# Single-residue edits to a nanobody against a RelE/ParE family toxin

Target, a bacterial RelE/ParE family toxin of a type II toxin-antitoxin system: MRIFKTRHFQRWVRKTALSDAALRKAVQEMTAGLIDTDLGGGVVKKRIGLAGRGKRGGARTLVATNKGNRWFFLFGFEKSERDNIGGDELQALQAYAADLLLLSAAHLDAAVADGALLEITDD

Starting nanobody (VHH): QVQLVESGGGLVQAGGSLRLSCAASGRTFSILLMGWFRQAPGKEREFVAAIFLSGGTTYYADSVKGRFTISRDNAKNTVYLQMNSLKPEDTAVYYCAARGLSPGSVRGPEGYDYWGQGTQVTVSS

Backbone model:
Amino acid sequence: MRIFKTRHFQRWVRKTALSDAALRKAVQEMTAGLIDTDLGGGVVKKRIGLAGRGKRGGARTLVATNKGNRWFFLFGFEKSERDNIGGDELQALQAYAADLLLLSAAHLDAAVADGALLEITDD
Amino acid sequence: QVQLVESGGGLVQAGGSLRLSCAASGRTFSILLMGWFRQAPGKEREFVAAIFLSGGTTYYADSVKGRFTISRDNAKNTVYLQMNSLKPEDTAVYYCAARGLSPGSVRGPEGYDYWGQGTQVTVSS
Repeated sequence: MRIFKTRHFQRWVRKTALSDAALRKAVQEMTAGLIDTDLGGGVVKKRIGLAGRGKRGGARTLVATNKGNRWFFLFGFEKSERDNIGGDELQALQAYAADLLLLSAAHLDAAVADGALLEITDD
Repeated sequence: QVQLVESGGGLVQAGGSLRLSCAASGRTFSILLMGWFRQAPGKEREFVAAIFLSGGTTYYADSVKGRFTISRDNAKNTVYLQMNSLKPEDTAVYYCAARGLSPGSVRGPEGYDYWGQGTQVTVSS
């Protein structure tokens, strides 16, 4: 199972208290079926509690996944930043997620080596 | 990195057709979206069309819908813009653009990481 952040997500998450450990835990919860909203087309929404805030004060994330061995954090936002995604924006995200999920393991390795994706690992 | 090279621009009479090509080179596996923008003198750059390379989902500006067709040939790392029923208002420099692995706007130029040099399309009345 491999977990990634896009560069876009990394720029956002650095401004938050979210750790890679919190993101890994969110994926573990999602593999157990704890997904806040399945938006279709390989895109899911997951709320993640921030340290000292609980889930009510936490972040909302959009994740591309095949619900198995591939998990990509695409967007993050707090409730005050934006409320929802839908319409044309969601359709474009679903098309992007589908393409991202077709990347081979070798291409993912190359993307991580180049810094185009950031991989979340156990340490 | 990724480089984009456009070709196929030129002078054509109104009602005519042109086919633009954009060849991508470099680390092309990292490109998920390619598109076309255009800029006429004194105007802002505007979205024309885009395509997601693996799934093939397409997007068009309303002003070109039904007249222009975007397509891809992934074996050649090339995207095409077939422009039919051309009008004088289609006269512009056409730019190829590409987006890497981060999500972003499909229709806004800020959603694209790589740009070609542009190719002139002139439609005479």

The site was largely helical. From the binder's CDR1, Arg27 formed a salt bridge with target Asp114, Phe29 lay against His107, Ala110 and Ala111, and Leu32 met Tyr96, Asp99 and Leu100. The CDR2 backbone hydrogen-bonded to target Asp99, while CDR3 reached target His8, Tyr96 and Leu117. Numbering is sequential along each chain and follows no antibody scheme.

All structures and binding effects were predicted by computation, and none was measured experimentally.

## Round 1: Leu101Met

Leu101Met, in CDR3, ranked higher than the starting design and became the reference, the design on which further edits were made. Methionine kept leucine's backbone hydrogen bond to target Tyr96 and its packing against Leu117, and also reached Ala111. The longer, flexible nonpolar chain probably fitted this hydrophobic patch better, although binder Leu32 and Tyr59 lost packing against target Asp99 and Ala92, respectively.

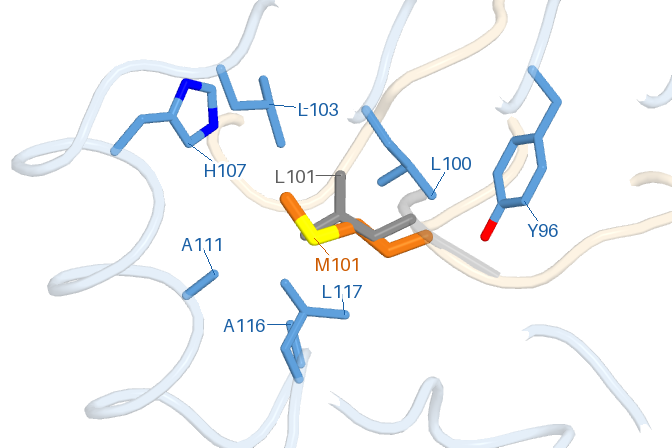
Leu101Met, with the old side chain gray, the new one orange and target residues, including Tyr96, Ala111 and Leu117, blue. Dashes in these pictures mark polar contacts in a single prediction; some don't hold up in repeat predictions, and the text doesn't count them.

## Round 2: Leu32Gly

Leu32Gly, in CDR1, was predicted to be severely damaging. Leucine had rested against target Tyr96, Leu100 and Leu103, whereas glycine only grazed Asp99, and binder Ser54 lost its side-chain hydrogen bond to that aspartate. Removing the side chain likely left a hydrophobic surface uncovered.

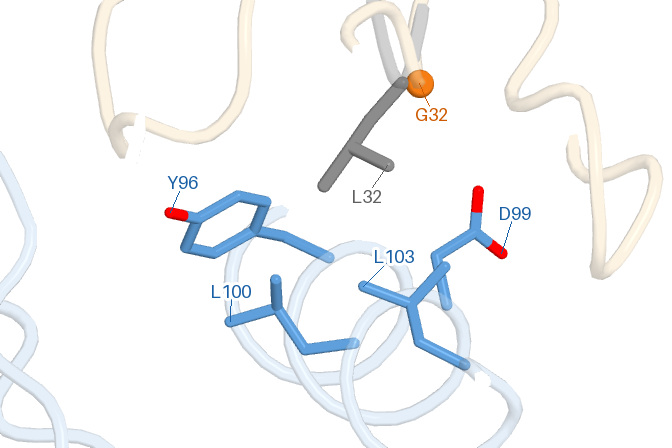
Leu32Gly beside target Tyr96, Asp99, Leu100 and Leu103.

## Round 3: Pro103Ile

Pro103Ile, in CDR3, ranked far lower than the reference. Proline had touched target Thr6, His8, Leu74, Phe75 and Tyr96; isoleucine retained only Leu74 and Tyr96. Binder Leu32 also parted from target Leu103, and the Ser54 side chain from target Asp99, suggesting that the branched residue disturbed the fit beyond its own loop.

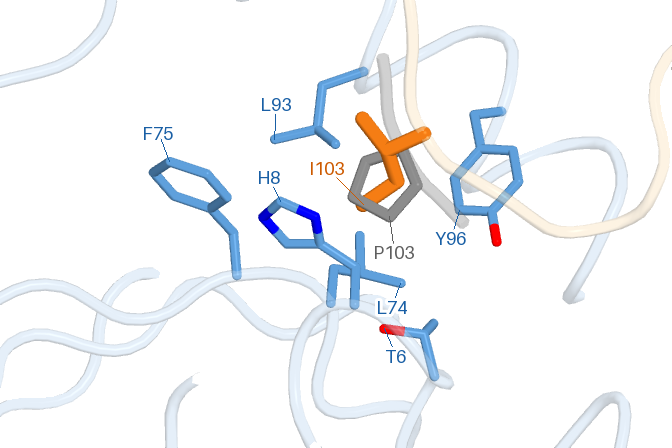
Pro103Ile with target Thr6, His8, Leu74, Phe75 and Tyr96.

## Round 4: Met101Ile

With Met101Ile, the design was expected to be a weaker binder. Isoleucine held on to target Tyr96 and Leu117 but, like the original leucine, fell short of Ala111, which pointed to reach as the useful property. The packing lost in round 1 returned, while other contacts disappeared, including the backbone hydrogen bond from binder Phe29 to target His107.

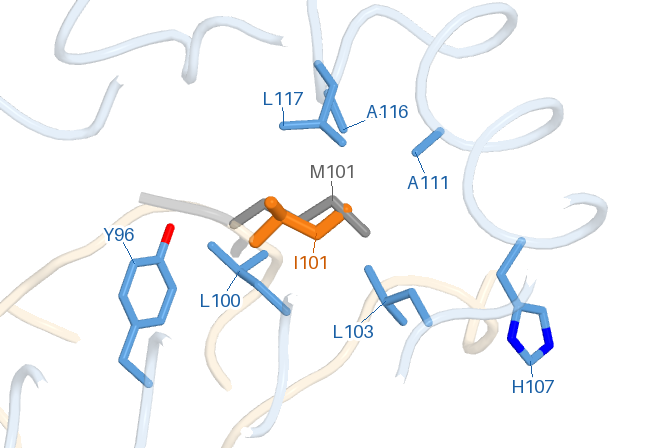
Met101Ile near target Tyr96, Ala111 and Leu117.

## Round 5: Pro103Phe

Pro103Phe made the design less likely to bind, by the model. The ring kept target Phe75 and Tyr96 but exchanged Thr6, His8 and Leu74 for Ala92 and Leu93, and binder Met101 gained target Ala116. These new nonpolar contacts apparently did not repay the cost of accommodating a larger residue.

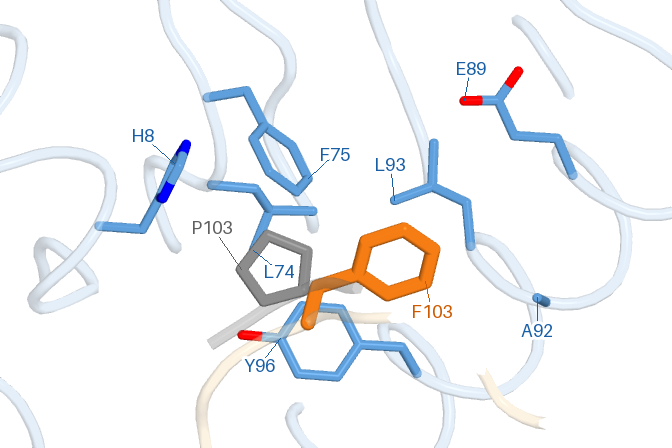
Pro103Phe among target Phe75, Ala92, Leu93 and Tyr96.

## Round 6: Ser54Tyr

Ser54Tyr, in CDR2, was predicted to be advantageous and joined Met101 in the reference. Serine's side-chain hydrogen bond to target Asp99 was lost, but the backbone bond remained, as did packing against Asp99 and Leu102. Tyrosine extended further, to target Leu103 and His107, and this wider coverage plausibly outweighed the lost bond.

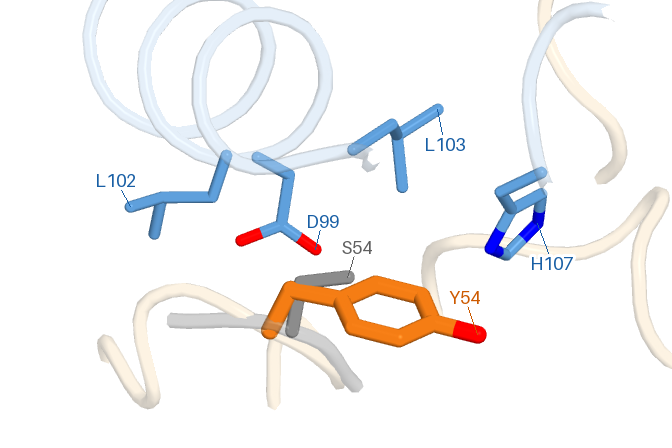
Ser54Tyr beside target Asp99, Leu102, Leu103 and His107.

## Round 7: Gly100Asp

Gly100Asp, in CDR3, ranked about level with the reference and was not kept. Neither residue made a steady contact with the target, which may explain the indifference. Binder Arg27 came close to the like-charged target Arg7 without an evident penalty.

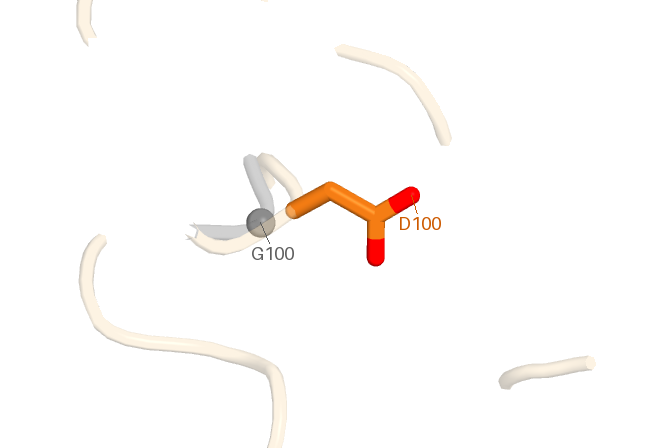
Gly100Asp, with no target residue near enough to be drawn.

## Round 8: Ser102Tyr

Ser102Tyr, in CDR3, was predicted to be tolerated without benefit, so serine stayed. Serine's hydrogen bond to the backbone of target His8 gave way to packing against that residue, and the backbone bond to target Tyr96 persisted. One interaction seemed to compensate for the other.

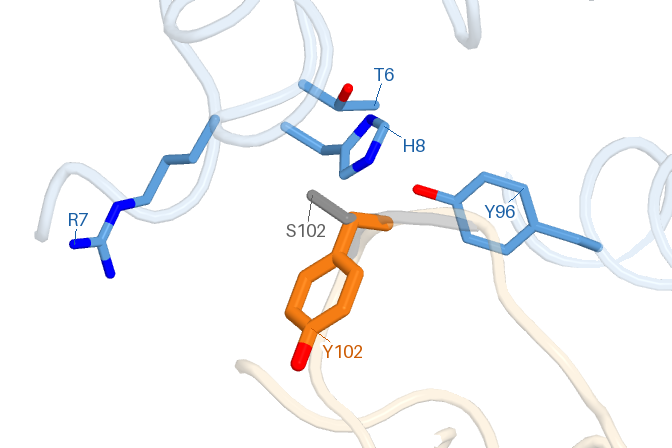
Ser102Tyr with target Thr6, Arg7, His8 and Tyr96.

## Round 9: Met101Lys

Met101Lys was expected to give a much weaker binder. Lysine gave up methionine's contacts with target Tyr96, Ala111 and Leu117 and only brushed His8 and Arg11. The nanobody shifted, losing Phe29's packing against target His107 and Ser102's bond to target His8. The cost of burying a charge in a hydrophobic patch was a likely cause.

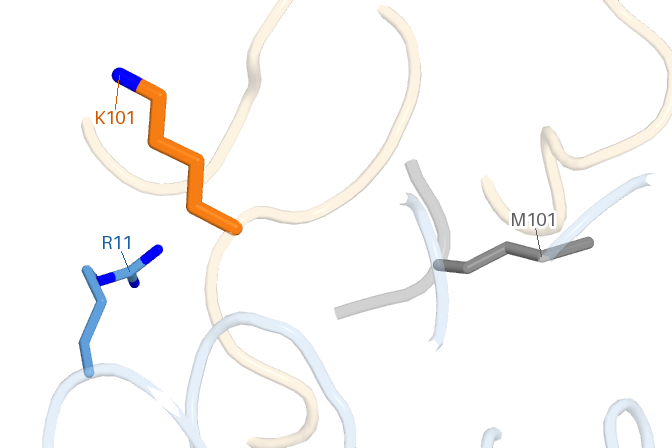
Met101Lys near target Arg11, with the old binder laid onto the new pose.

## Round 10: Leu53Tyr

Leu53Tyr, in CDR2, ranked lower. Both residues engaged the target only through a backbone hydrogen bond to Asp99. Elsewhere, binder Tyr54 gained a hydrogen bond to target His107, and binder Leu32 lost touch with target Leu103. These mixed changes did not clearly explain the result.

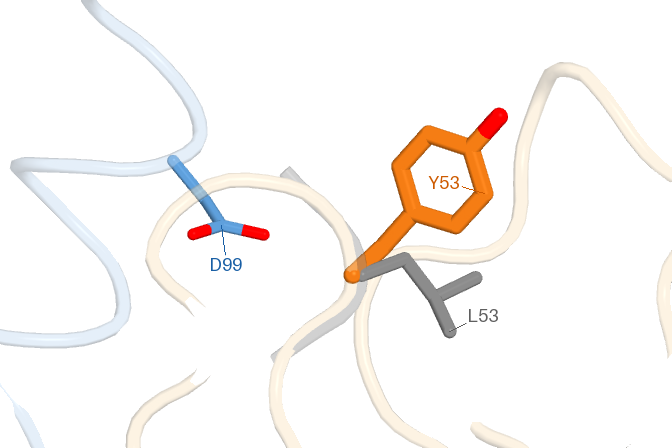
Leu53Tyr next to target Asp99.

## Round 11: Tyr54Gln

Tyr54Gln left the design about as likely to bind, by the model, and tyrosine was retained. Glutamine lost target His107 but preserved the backbone bond and the packing against Asp99, Leu102 and Leu103. An uncharged side chain long enough to reach target Leu103 thus appeared sufficient, with or without a ring.

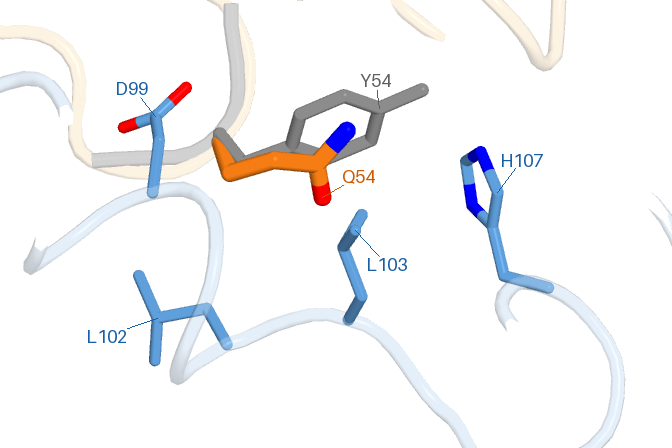
Tyr54Gln beside target Asp99, Leu102, Leu103 and His107.

## Round 12: Tyr54Asp

Tyr54Asp ranked far lower than the reference. The model could no longer place the nanobody reliably, so no new contacts could be assigned. Tyrosine had lain against target Asp99 and nearby leucines; a carboxylate there would probably be repelled by the former and poorly solvated beside the latter.

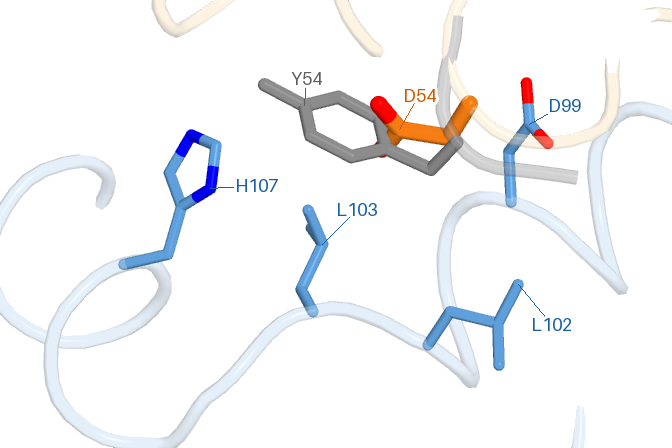
Tyr54Asp with target Asp99, Leu102, Leu103 and His107.

## Round 13: Pro103Gly

Pro103Gly was predicted to be tolerated, with no gain, and proline stayed. In this reference, proline lay against target Thr6 and Tyr96; glycine instead made a backbone hydrogen bond to Tyr96. Together with the isoleucine and phenylalanine results on an earlier reference, this suggested that compactness mattered more than proline's particular contacts.

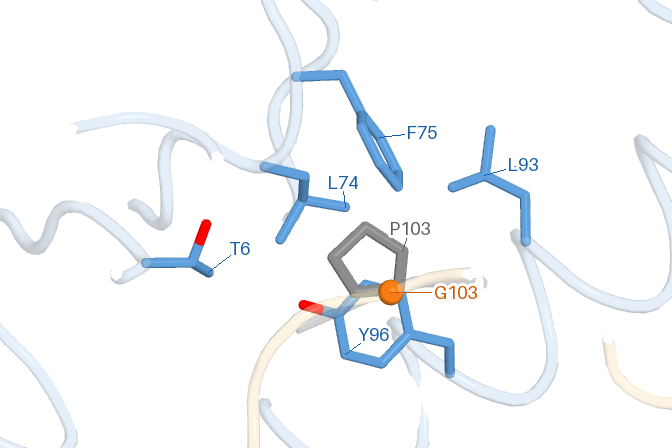
Pro103Gly near target Thr6, Leu74, Phe75 and Tyr96.

## Round 14: Met101Ala

Met101Ala made the design far less likely to bind, by the model. Alanine kept the backbone bond to target Tyr96 and contact with Leu117, but not Ala111. Hydrogen bonds from binder Phe29 to target His107 and from binder Ser102 to target His8 also disappeared. A methyl group presumably filled too little of the patch.

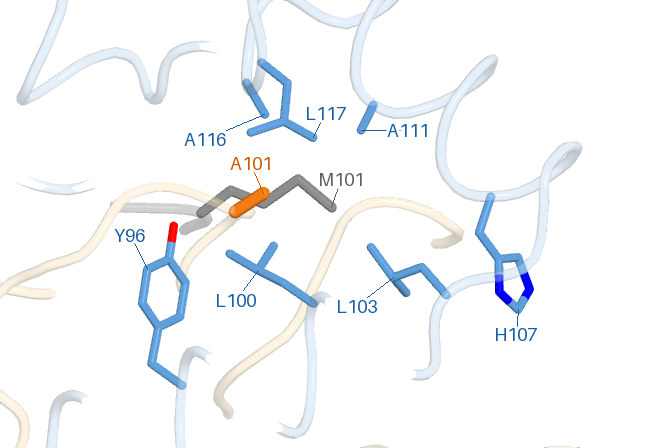
Met101Ala near target Tyr96, His107, Ala111 and Leu117.

## Round 15: Tyr59Phe

Tyr59Phe, in CDR2, was expected to give a stronger binder and was carried forward. Tyrosine had only skimmed target Gln91, Ala92 and Ala95, whereas phenylalanine settled against them, and binder Val106 gained contact with target Ala92. Losing the hydroxyl probably let the ring sit closer to this alanine-rich helix face.

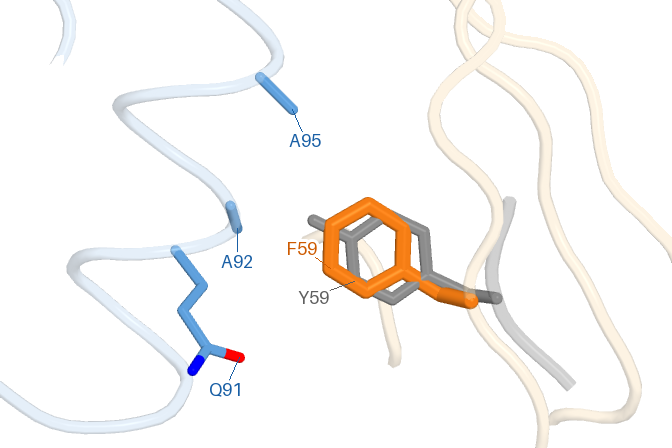
Tyr59Phe against target Gln91, Ala92 and Ala95.

## Final design: Ser54Tyr, Tyr59Phe and Leu101Met

The best design combined these three edits. It ranked far higher than the start, and its interface was predicted with confidence.

Final sequence: QVQLVESGGGLVQAGGSLRLSCAASGRTFSILLMGWFRQAPGKEREFVAAIFLYGGTTFYADSVKGRFTISRDNAKNTVYLQMNSLKPEDTAVYYCAARGMSPGSVRGPEGYDYWGQGTQVTVSS

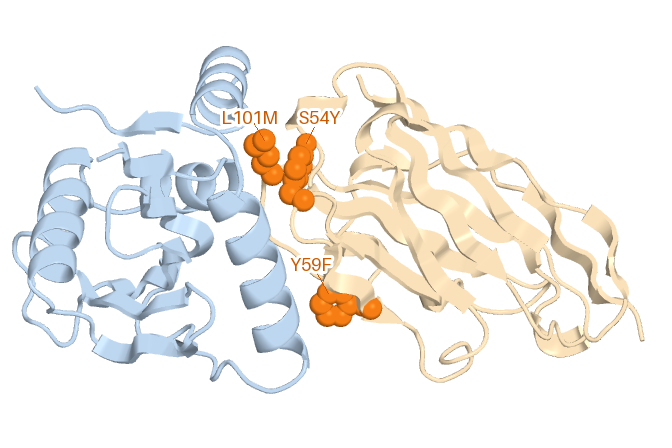
The final complex, with the target pale blue, the binder pale orange and side chains that differ from the start as orange spheres.

## What the target wanted from a binder

The predictions favored nonpolar coverage of the target's helical surface around a set of polar anchors. These ran from the backbone of binder residues 53–55 to target Asp99, from the Met101 backbone to target Tyr96, and from Arg27 to target Asp114. Binder Phe29, Phe52 and Thr57 added packing, although they and Arg27 were never varied.

On the binder, the model preferred a long, flexible hydrophobic residue at 101, reaching target Ala111 and Leu117, and a sizeable uncharged one at 54, either tyrosine or glutamine. It also favored leucine at 32, phenylalanine at 59 and a compact proline or glycine at 103. Positions 100 and 102 each accepted the one substitution tried, without gain.

The predictions argued most strongly against lysine at 101, aspartate at 54, trimming the side chains at 32 or 101 to glycine or alanine respectively, and isoleucine at 103. Phenylalanine at 103 and tyrosine at 53 were also disfavored, though less severely.